Mutations in a nanobody against an archaeal Holliday junction resolvase

Target, a Holliday junction resolvase from Euryarchaeota: MKSASCKAKGRVLQNEIVQDLRTAYPELGEPDIRPAITGQSGIDILLSSRARDLFPYAVECKNQEALNIWECLKQAEENGKKEWMVPLLIFRRHRTKTYVAIEWTEFLNLVTAVQR

Starting nanobody: QVQLVESGGGLVQAGGSLRLACIASGRTSSLKIMAWFRQAPGKEREFVAAILLGRGYTYYGESVKGRFTISRDNAKNTVYLQMNRLKPEDTAVYFCAAVTQYGAGGKDEENIDFWGQGTQVTVSS

Predicted starting complex, target first:
């Protein structure tokens, strides 16, 4: 079990991502984008069907000094497969920017869709 | 409301290739995901591949990963399954499937909203 400090850091990141998403999608309400309950397995950001049309990602949030990126990616992929959603890892550690990891082909689809 | 019609099945020798197509018609704007399942004689229907229609992200069953490729043509409301390096154990009736809602464990056939009639694929040794 992770320490109380690790759980607190993870909840802070999760809440920030939820708020960022609500700002990015002002047409959605609070019930459409919600943080998952701490200690629950599965996807860290709960999305309504309407929210999934706009942001179809199975989000895994990690705020840890030592990160096993391969385990995190495996977990995000498993959750995405279960939910018909694209895996997305969002992560940082103390005093760093927040970064994302996604599959290379998804990144290419995103950048080429913008240019079209 | 939505009709799914498969084509492209047939007889092929082991090591060969086939390309299946599934054309969706009717109220297709509600579709979120299209998928392929297959059923061999005496076995349960199993998941083969799926594609998210909006984003194009794909999923594959373990037994076909690396050999099969699912793709879509949005203008034609058509999804394809390119099947390469076919094996006798790939012999099955292949069904097109479509889903109107996300969630609910996407690989389970019980959560499928529409099914096609199926097309036979036979791989001879």
């Amino acid at each position: 079990m992770k320490s109380a400090s690790c759980k607190a850091k993870g909840r802070v990141l999760q809440n920030e991502i939820v708020q960022d998403l609500r700002t990015a999608y002002p047409e959605l309400g609070e019930p459409d984008i919600r943080p998952a309950i701490t200690g629950q397995s599965g996807i860290d950001i709960l999305l309504s069907s309407r929210a999934r049309d706009l942001f179809p990602y199975a989000v895994e949030c990690k705020n840890q000094e030592a990160l096993n990126i391969w385990e995190c990616l495996k977990q995000a992929e498993e959750n995405g497969k279960k939910e018909w959603m694209v895996p997305l890892l969002i992560f940082r550690r103390h005093r760093t920017k927040t970064y994302v990891a996604i599959e290379w082909t998804e990144f290419l689809n995103l950048v080429t869709a913008v240019q079209r | 409301q939505v009709q799914l019609v498969e084509s492209g099945g047939g007889l092929v020798q082991a090591g060969g290739s086939l390309r299946l197509a599934c054309i969706a018609s009717g109220r297709t704007s509600s579709l979120k995901i299209m998928a392929w399942f297959r059923q061999a004689p005496g076995k349960e229907r199993e998941f083969v591949a799926a594609i998210l229609l909006g984003r194009g992200y794909t999923y594959y069953g373990e037994s076909v990963k690396g050999r099969f490729t699912i793709s879509r043509d949005n203008a034609k409301n058509t999804v394809y399954l390119q099947m390469n390096r076919l094996k006798p154990e790939d012999t099955a009736v292949y069904f097109c499937a479509a889903v109107t809602q996300y969630g609910a464990g996407g690989k389970d056939e019980e959560n499928i909203d529409f099914w096609g009639q199926g097309t036979q694929v036979t791989v001879s040794s």

The site centres on the target's Gly80 to Pro87, running from a helix through a loop bearing Trp84 into a strand. Target Arg52, Asp53, Pro56, Tyr57, Glu103 and Glu106 lie alongside. Initially, binder Ile33, Ala50, Leu52 and Tyr59 surround target Trp84, while CDR3 makes backbone hydrogen bonds with target Lys82.

All structures and outcomes here are computed predictions, not measurements. Numbering is sequential along each chain and follows no antibody scheme. Every mutation is in the binder and is compared with the reference, the best design so far.

1. Q: Would Leu52→Trp be expected to raise or lower binding? A: Neither, most likely, so the reference stays. Leucine at this CDR2 position rests against target Trp84. The tryptophan variant cannot be placed reliably, so contacts do not explain the tie.

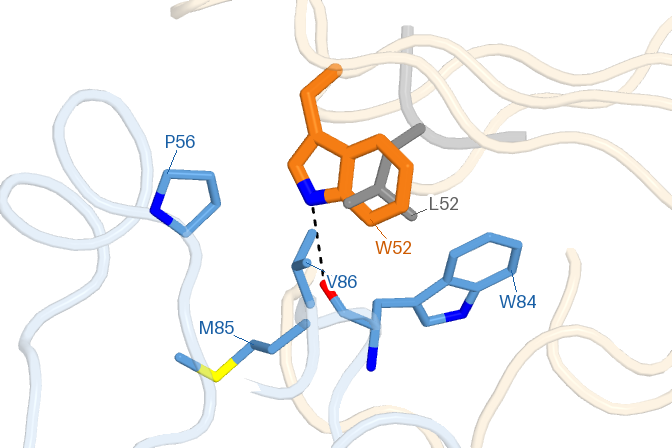
Leu52→Trp, with the old side chain gray, the new one orange, and target Pro56, Trp84, Met85 and Val86 blue. Each close-up shows one of several predicted models, with close polar atoms joined by dashes; some don't hold up in repeat predictions, and the text doesn't count them.

2. Q: Does Tyr57→Leu push affinity up or down? A: Down, by prediction, and tyrosine stays. This CDR2 tyrosine lies against target Val86 and Pro87 and hydrogen-bonds to target Glu103. Leucine lacks both ring and hydroxyl, a plausible cause, although the variant's pose is uncertain.

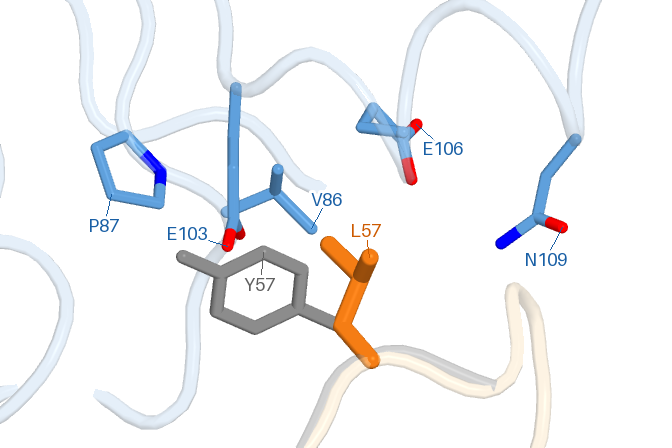
Tyr57→Leu overlaid on the earlier pose, with target Val86, Pro87 and Glu103.

3. Q: True or false: Lys107→Glu strengthens binding. A: True; predicted binding improves, and this becomes the reference. The CDR3 lysine sits against target Lys81, pairing two positive charges. Glutamate keeps the contact and adds a salt bridge, which probably explains the gain. Elsewhere, binder Phe37 reaches target Trp84 and binder Arg55 reaches target Val86 and Asn109, while binder Gly106 loses its hydrogen bond to target Trp84.

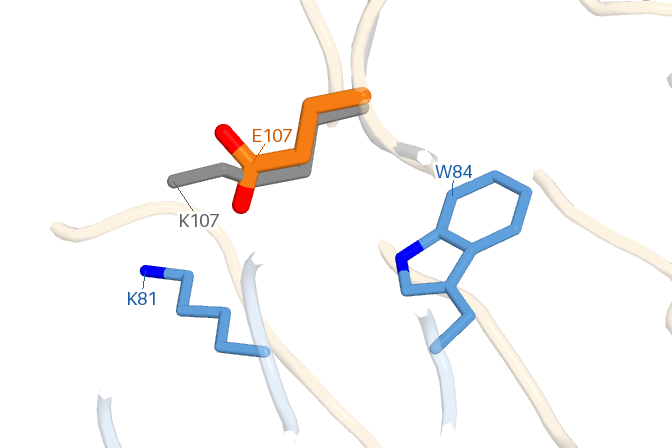
Lys107→Glu with target Lys81 and Trp84.

4. Q: Relative to the reference, should Ala35→Pro raise or lower binding? A: Neither; binding is predicted to stay about level, and alanine remains. Both residues touch target Trp84 from CDR1, so either small nonpolar side chain seems adequate. A salt bridge from binder Glu62 to target Lys81 disappears without evident cost.

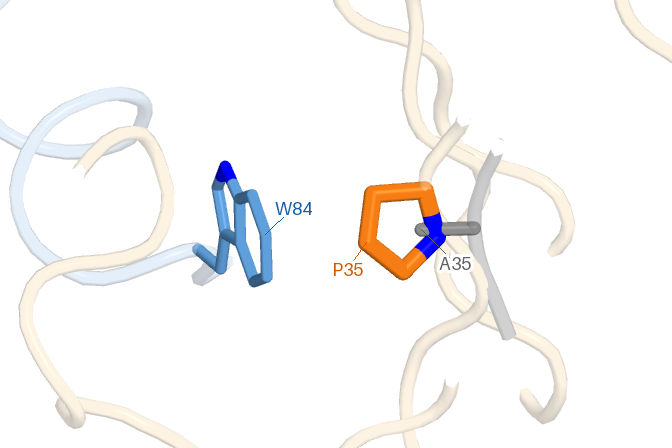
Ala35→Pro with target Trp84.

5. Q: Which way does Ala104→His move affinity? A: Neither way, the prediction suggests, so the reference stands. Alanine in CDR3 only grazes target Glu83. The histidine variant makes a backbone hydrogen bond to that residue, but the larger side chain apparently offers no net advantage.

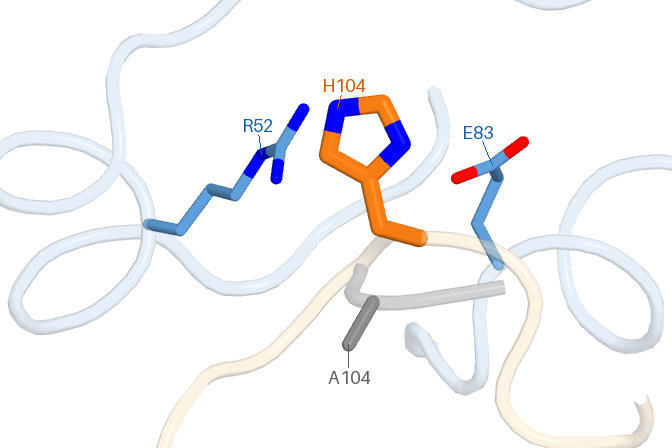
Ala104→His with target Arg52 and Glu83.

6. Q: True or false: Arg55→Asn strengthens binding. A: False; modelled binding weakens, and arginine stays. From CDR2, arginine lies along target Pro56, Tyr57 and Val86, hydrogen-bonds to that tyrosine and forms a salt bridge with target Glu106. Asparagine retains only the backbone hydrogen bond to target Asn109, and is probably too short to cover the patch.

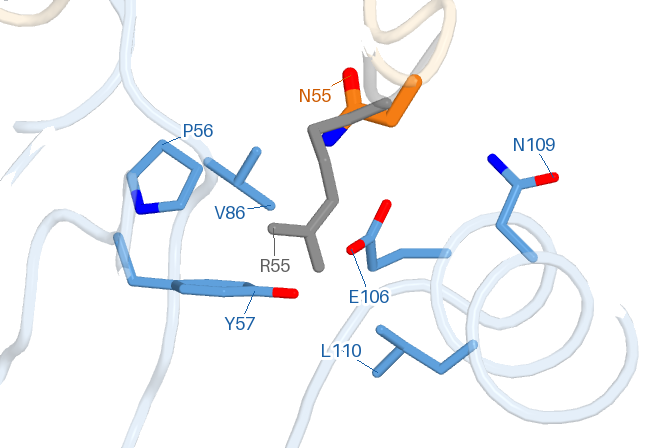
Arg55→Asn with target Pro56, Tyr57, Val86, Glu106 and Asn109.

7. Q: Would Tyr102→Phe be expected to raise or lower binding? A: Lower it, most likely, so tyrosine remains. This CDR3 tyrosine touches target Arg52, Asp53 and Pro56. Phenylalanine keeps the packing and backbone hydrogen bond with Arg52 but leaves the other two. Links from binder Arg55 to target Asn109 and binder Glu62 to target Lys81 also go. The hydroxyl may help seat an aromatic ring here.

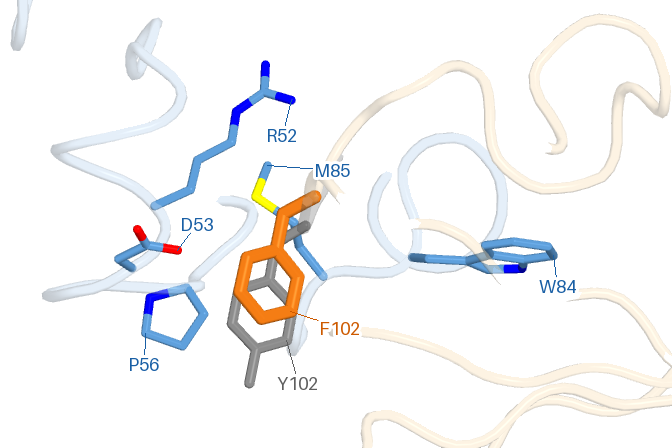
Tyr102→Phe with target Arg52, Asp53 and Pro56.

8. Q: Does Tyr102→Val push affinity up or down? A: Neither direction, as computed, and the reference is unchanged. Like phenylalanine, valine holds target Arg52 and gives up Asp53 and Pro56, so those losses alone cannot decide the outcome. Binder Leu52 shifts from target Trp84 and Met85 to Pro56, but the contacts do not clearly explain why valine is tolerated.

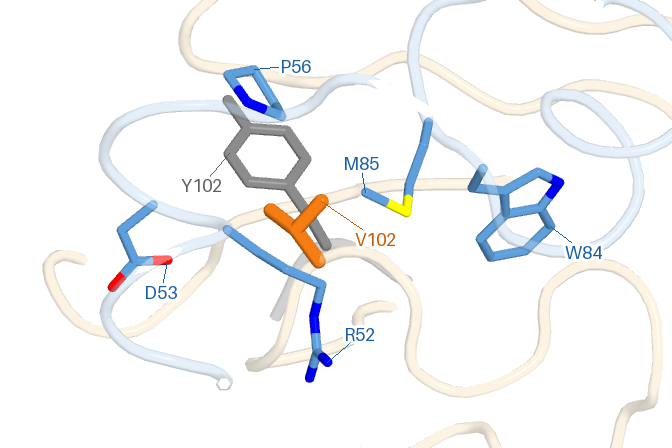
Tyr102→Val with target Arg52, Asp53 and Pro56.

9. Q: True or false: Arg55→Phe strengthens binding. A: False; predicted binding is essentially unchanged, and arginine is kept. Phenylalanine loses the salt bridge and side-chain hydrogen bond, yet covers target Pro56, Tyr57, Val86 and Glu106. Taken with the asparagine variant, this suggests that covering the patch matters more than carrying a charge.

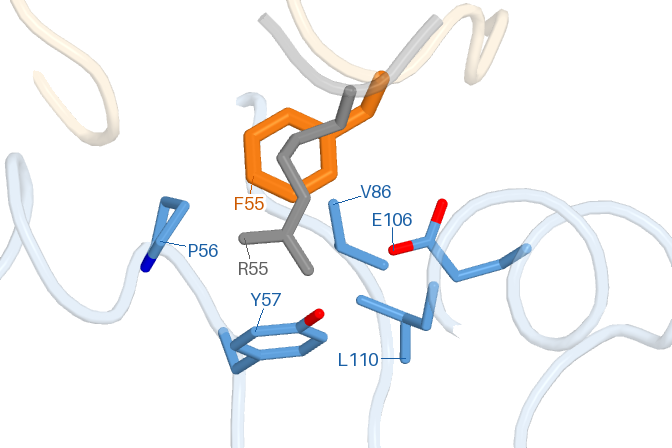
Arg55→Phe with target Pro56, Tyr57, Val86 and Glu106.

10. Q: Should Gly106→Phe raise or lower binding? A: Lower it, by prediction, so glycine stays. This CDR3 glycine makes a main-chain hydrogen bond with the backbone of target Lys82. A bulky ring may hinder so close an approach, though the variant has no dependable pose to confirm that.

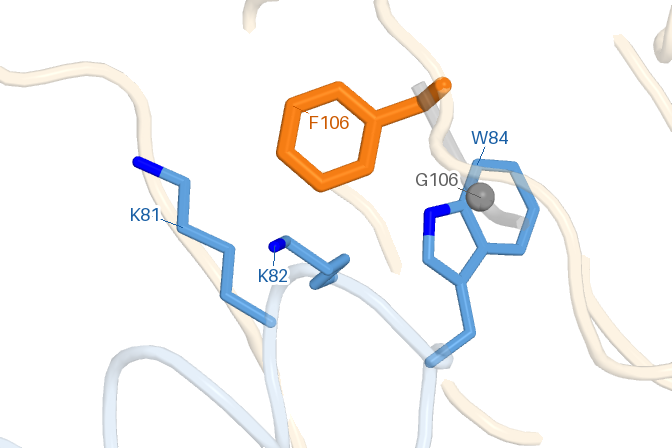
Gly106→Phe with target Lys81, Lys82 and Trp84.

11. Q: Which way does Gly54→Glu move affinity? A: Up, as modelled, and the variant becomes the reference. Neither residue at this CDR2 position makes lasting contact with the target, so contacts leave the gain unexplained. An effect on loop shape or overall charge is possible.

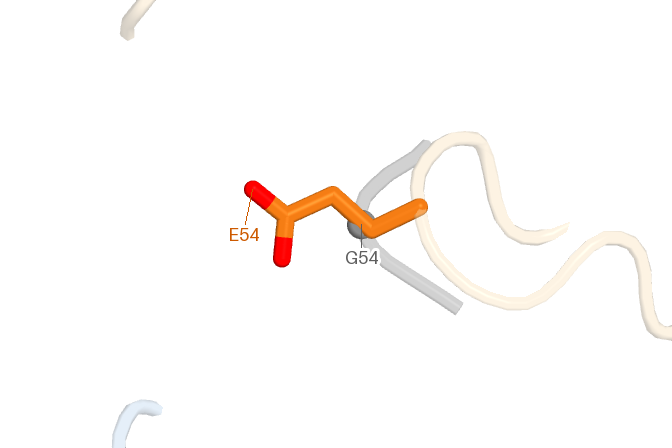
Gly54→Glu, with no target residue near enough to draw.

12. Q: True or false: Gly103→Leu strengthens binding. A: False; predicted binding gets much weaker, and glycine is retained. Here the CDR3 backbone hydrogen-bonds to the backbone of target Glu83. Leucine loses that bond and merely brushes target Arg52 and Glu83, while binder Leu52, Arg55 and Tyr59 also shed contacts. The side chain probably holds the backbones apart.

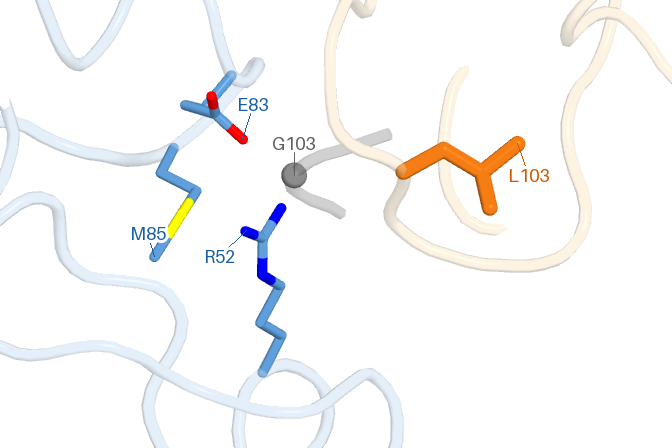
Gly103→Leu with target Arg52, Glu83 and Met85.

13. Q: Would Tyr102→Met be expected to raise or lower binding? A: Lower it, most likely, and the reference stands. Methionine packs against target Arg52 alone, and its backbone hydrogen bond moves from there to target Asp53. Binder Arg55 also loses its packing on target Tyr57 and Val86, so the cost may come from disturbing the wider interface.

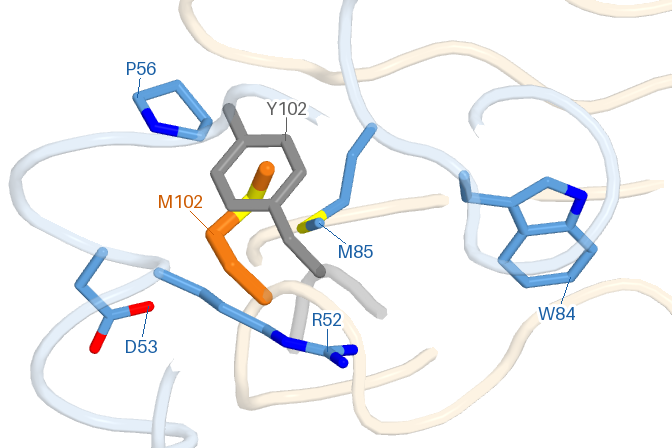
Tyr102→Met with target Arg52, Asp53 and Pro56.

14. Q: Does Leu52→Phe push affinity up or down? A: Up, by prediction, making this the reference. Phenylalanine keeps leucine's contacts with target Trp84 and Met85 and extends to Val86. Binder Gly103 and Ala104 gain backbone hydrogen bonds with target Trp84 and Glu83, respectively, although some contacts elsewhere lapse. The ring seems to fit this hydrophobic surface well; size alone is an unlikely reason, since tryptophan brings no gain.

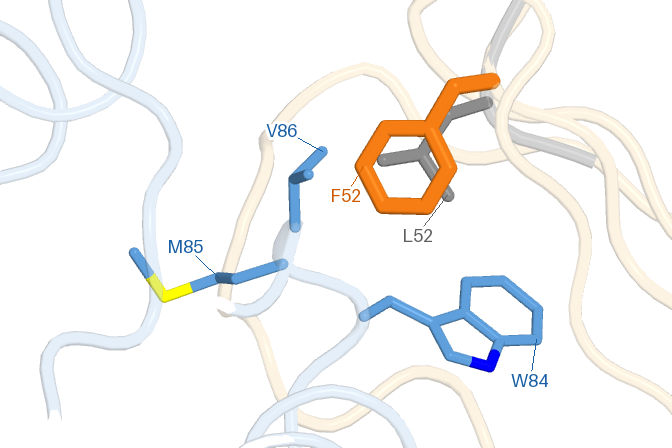
Leu52→Phe with target Trp84, Met85 and Val86.

15. Q: True or false: Gly103→His strengthens binding. A: False; computed binding falls sharply, and glycine stays. Glycine now pairs with the backbone of both target Glu83 and Trp84. Histidine loses this pairing and only skims target Arg52, while binder Tyr102 and Ala104 lose backbone hydrogen bonds too. As with leucine, crowding is a likely cause.

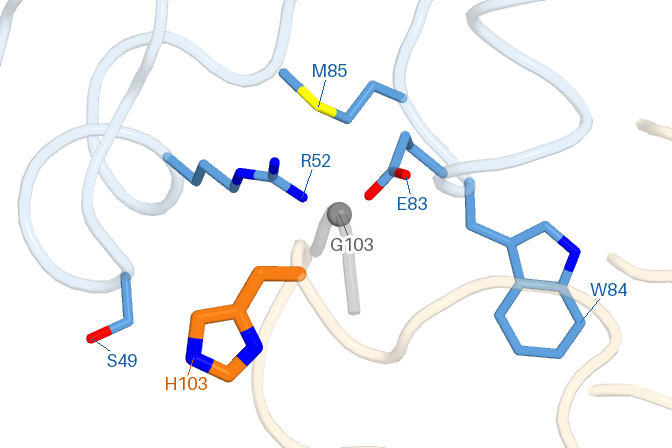
Gly103→His with target Arg52, Glu83 and Trp84.

16. Q: Should Tyr102→Asp raise or lower binding? A: Lower it greatly, as modelled, so tyrosine is kept. Aspartate gives up tyrosine's contacts and hardly reaches target Ser49 and Arg52. Binder residues 103 to 105 lose backbone bonds to the target loop, despite a salt bridge gained between binder Lys32 and target Asp53. A negative charge near target Asp53 and Glu83 may unseat CDR3, a problem that neutral valine would avoid.

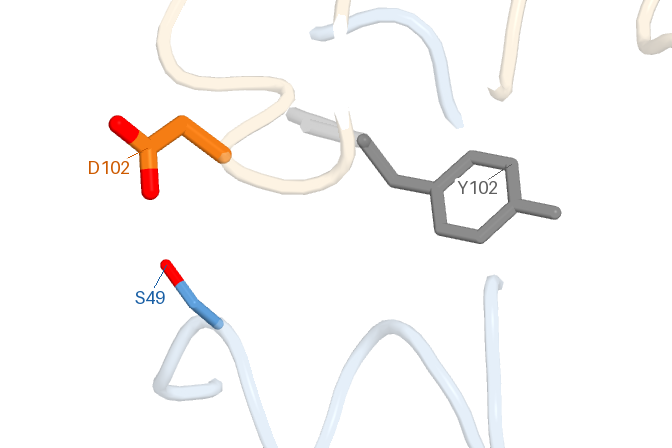
Tyr102→Asp with target Ser49, the old binder overlaid on the new pose.

17. Q: Which way does Gly103→Ala move affinity? A: Far down, by prediction, and the reference holds. Alanine loses the backbone pairing and scarcely meets target Arg52 and Glu83; binder Tyr102, Ala104 and Gly105 lose backbone bonds as well. Since even a methyl group is costly, the position probably needs glycine's small size or unusual backbone angles.

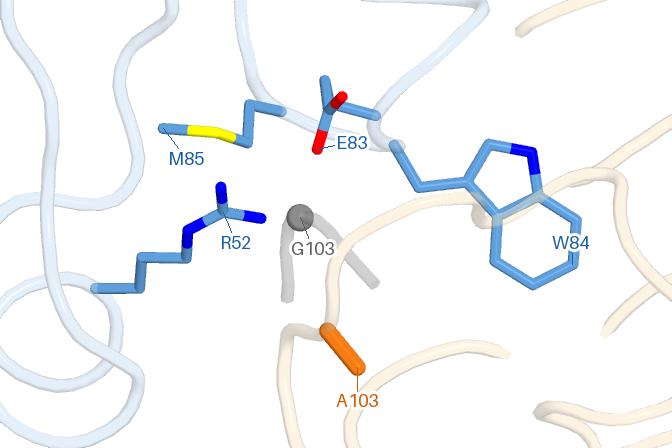
Gly103→Ala with target Arg52, Glu83 and Trp84.

The best design carries Leu52→Phe + Gly54→Glu + Lys107→Glu. Its interface is confidently modelled, and it is predicted to bind far better than the starting nanobody.

Final sequence: QVQLVESGGGLVQAGGSLRLACIASGRTSSLKIMAWFRQAPGKEREFVAAIFLERGYTYYGESVKGRFTISRDNAKNTVYLQMNRLKPEDTAVYFCAAVTQYGAGGEDEENIDFWGQGTQVTVSS

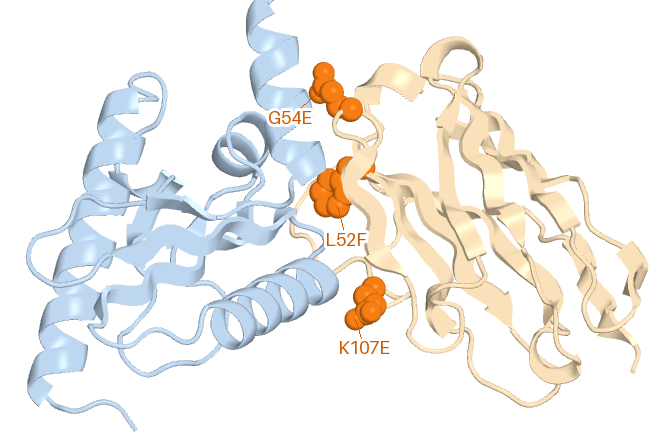
The final complex, with the target pale blue, the binder pale orange and the mutated side chains as orange spheres.

The predictions favor a binder that encloses target Trp84 in nonpolar side chains, here binder Ile33, Ala35, Phe37, Phe47, Ala50, Phe52, Val99 and Ile112. In CDR2, they favor phenylalanine at 52, tyrosine over leucine at 57, and a side chain at 55 large enough to cover target Pro56 and Tyr57, such as arginine or phenylalanine. Glutamate suits binder position 107, opposite target Lys81, and also helps at 54 for reasons that remain unclear.

They also favor a CDR3 backbone lying directly against target Glu83 and Trp84. Above all, that means glycine at binder position 103, where every side chain tried is very costly. At binder position 102, tyrosine or valine serves, while phenylalanine, methionine and especially aspartate are best avoided, as are asparagine at 55 and phenylalanine at 106.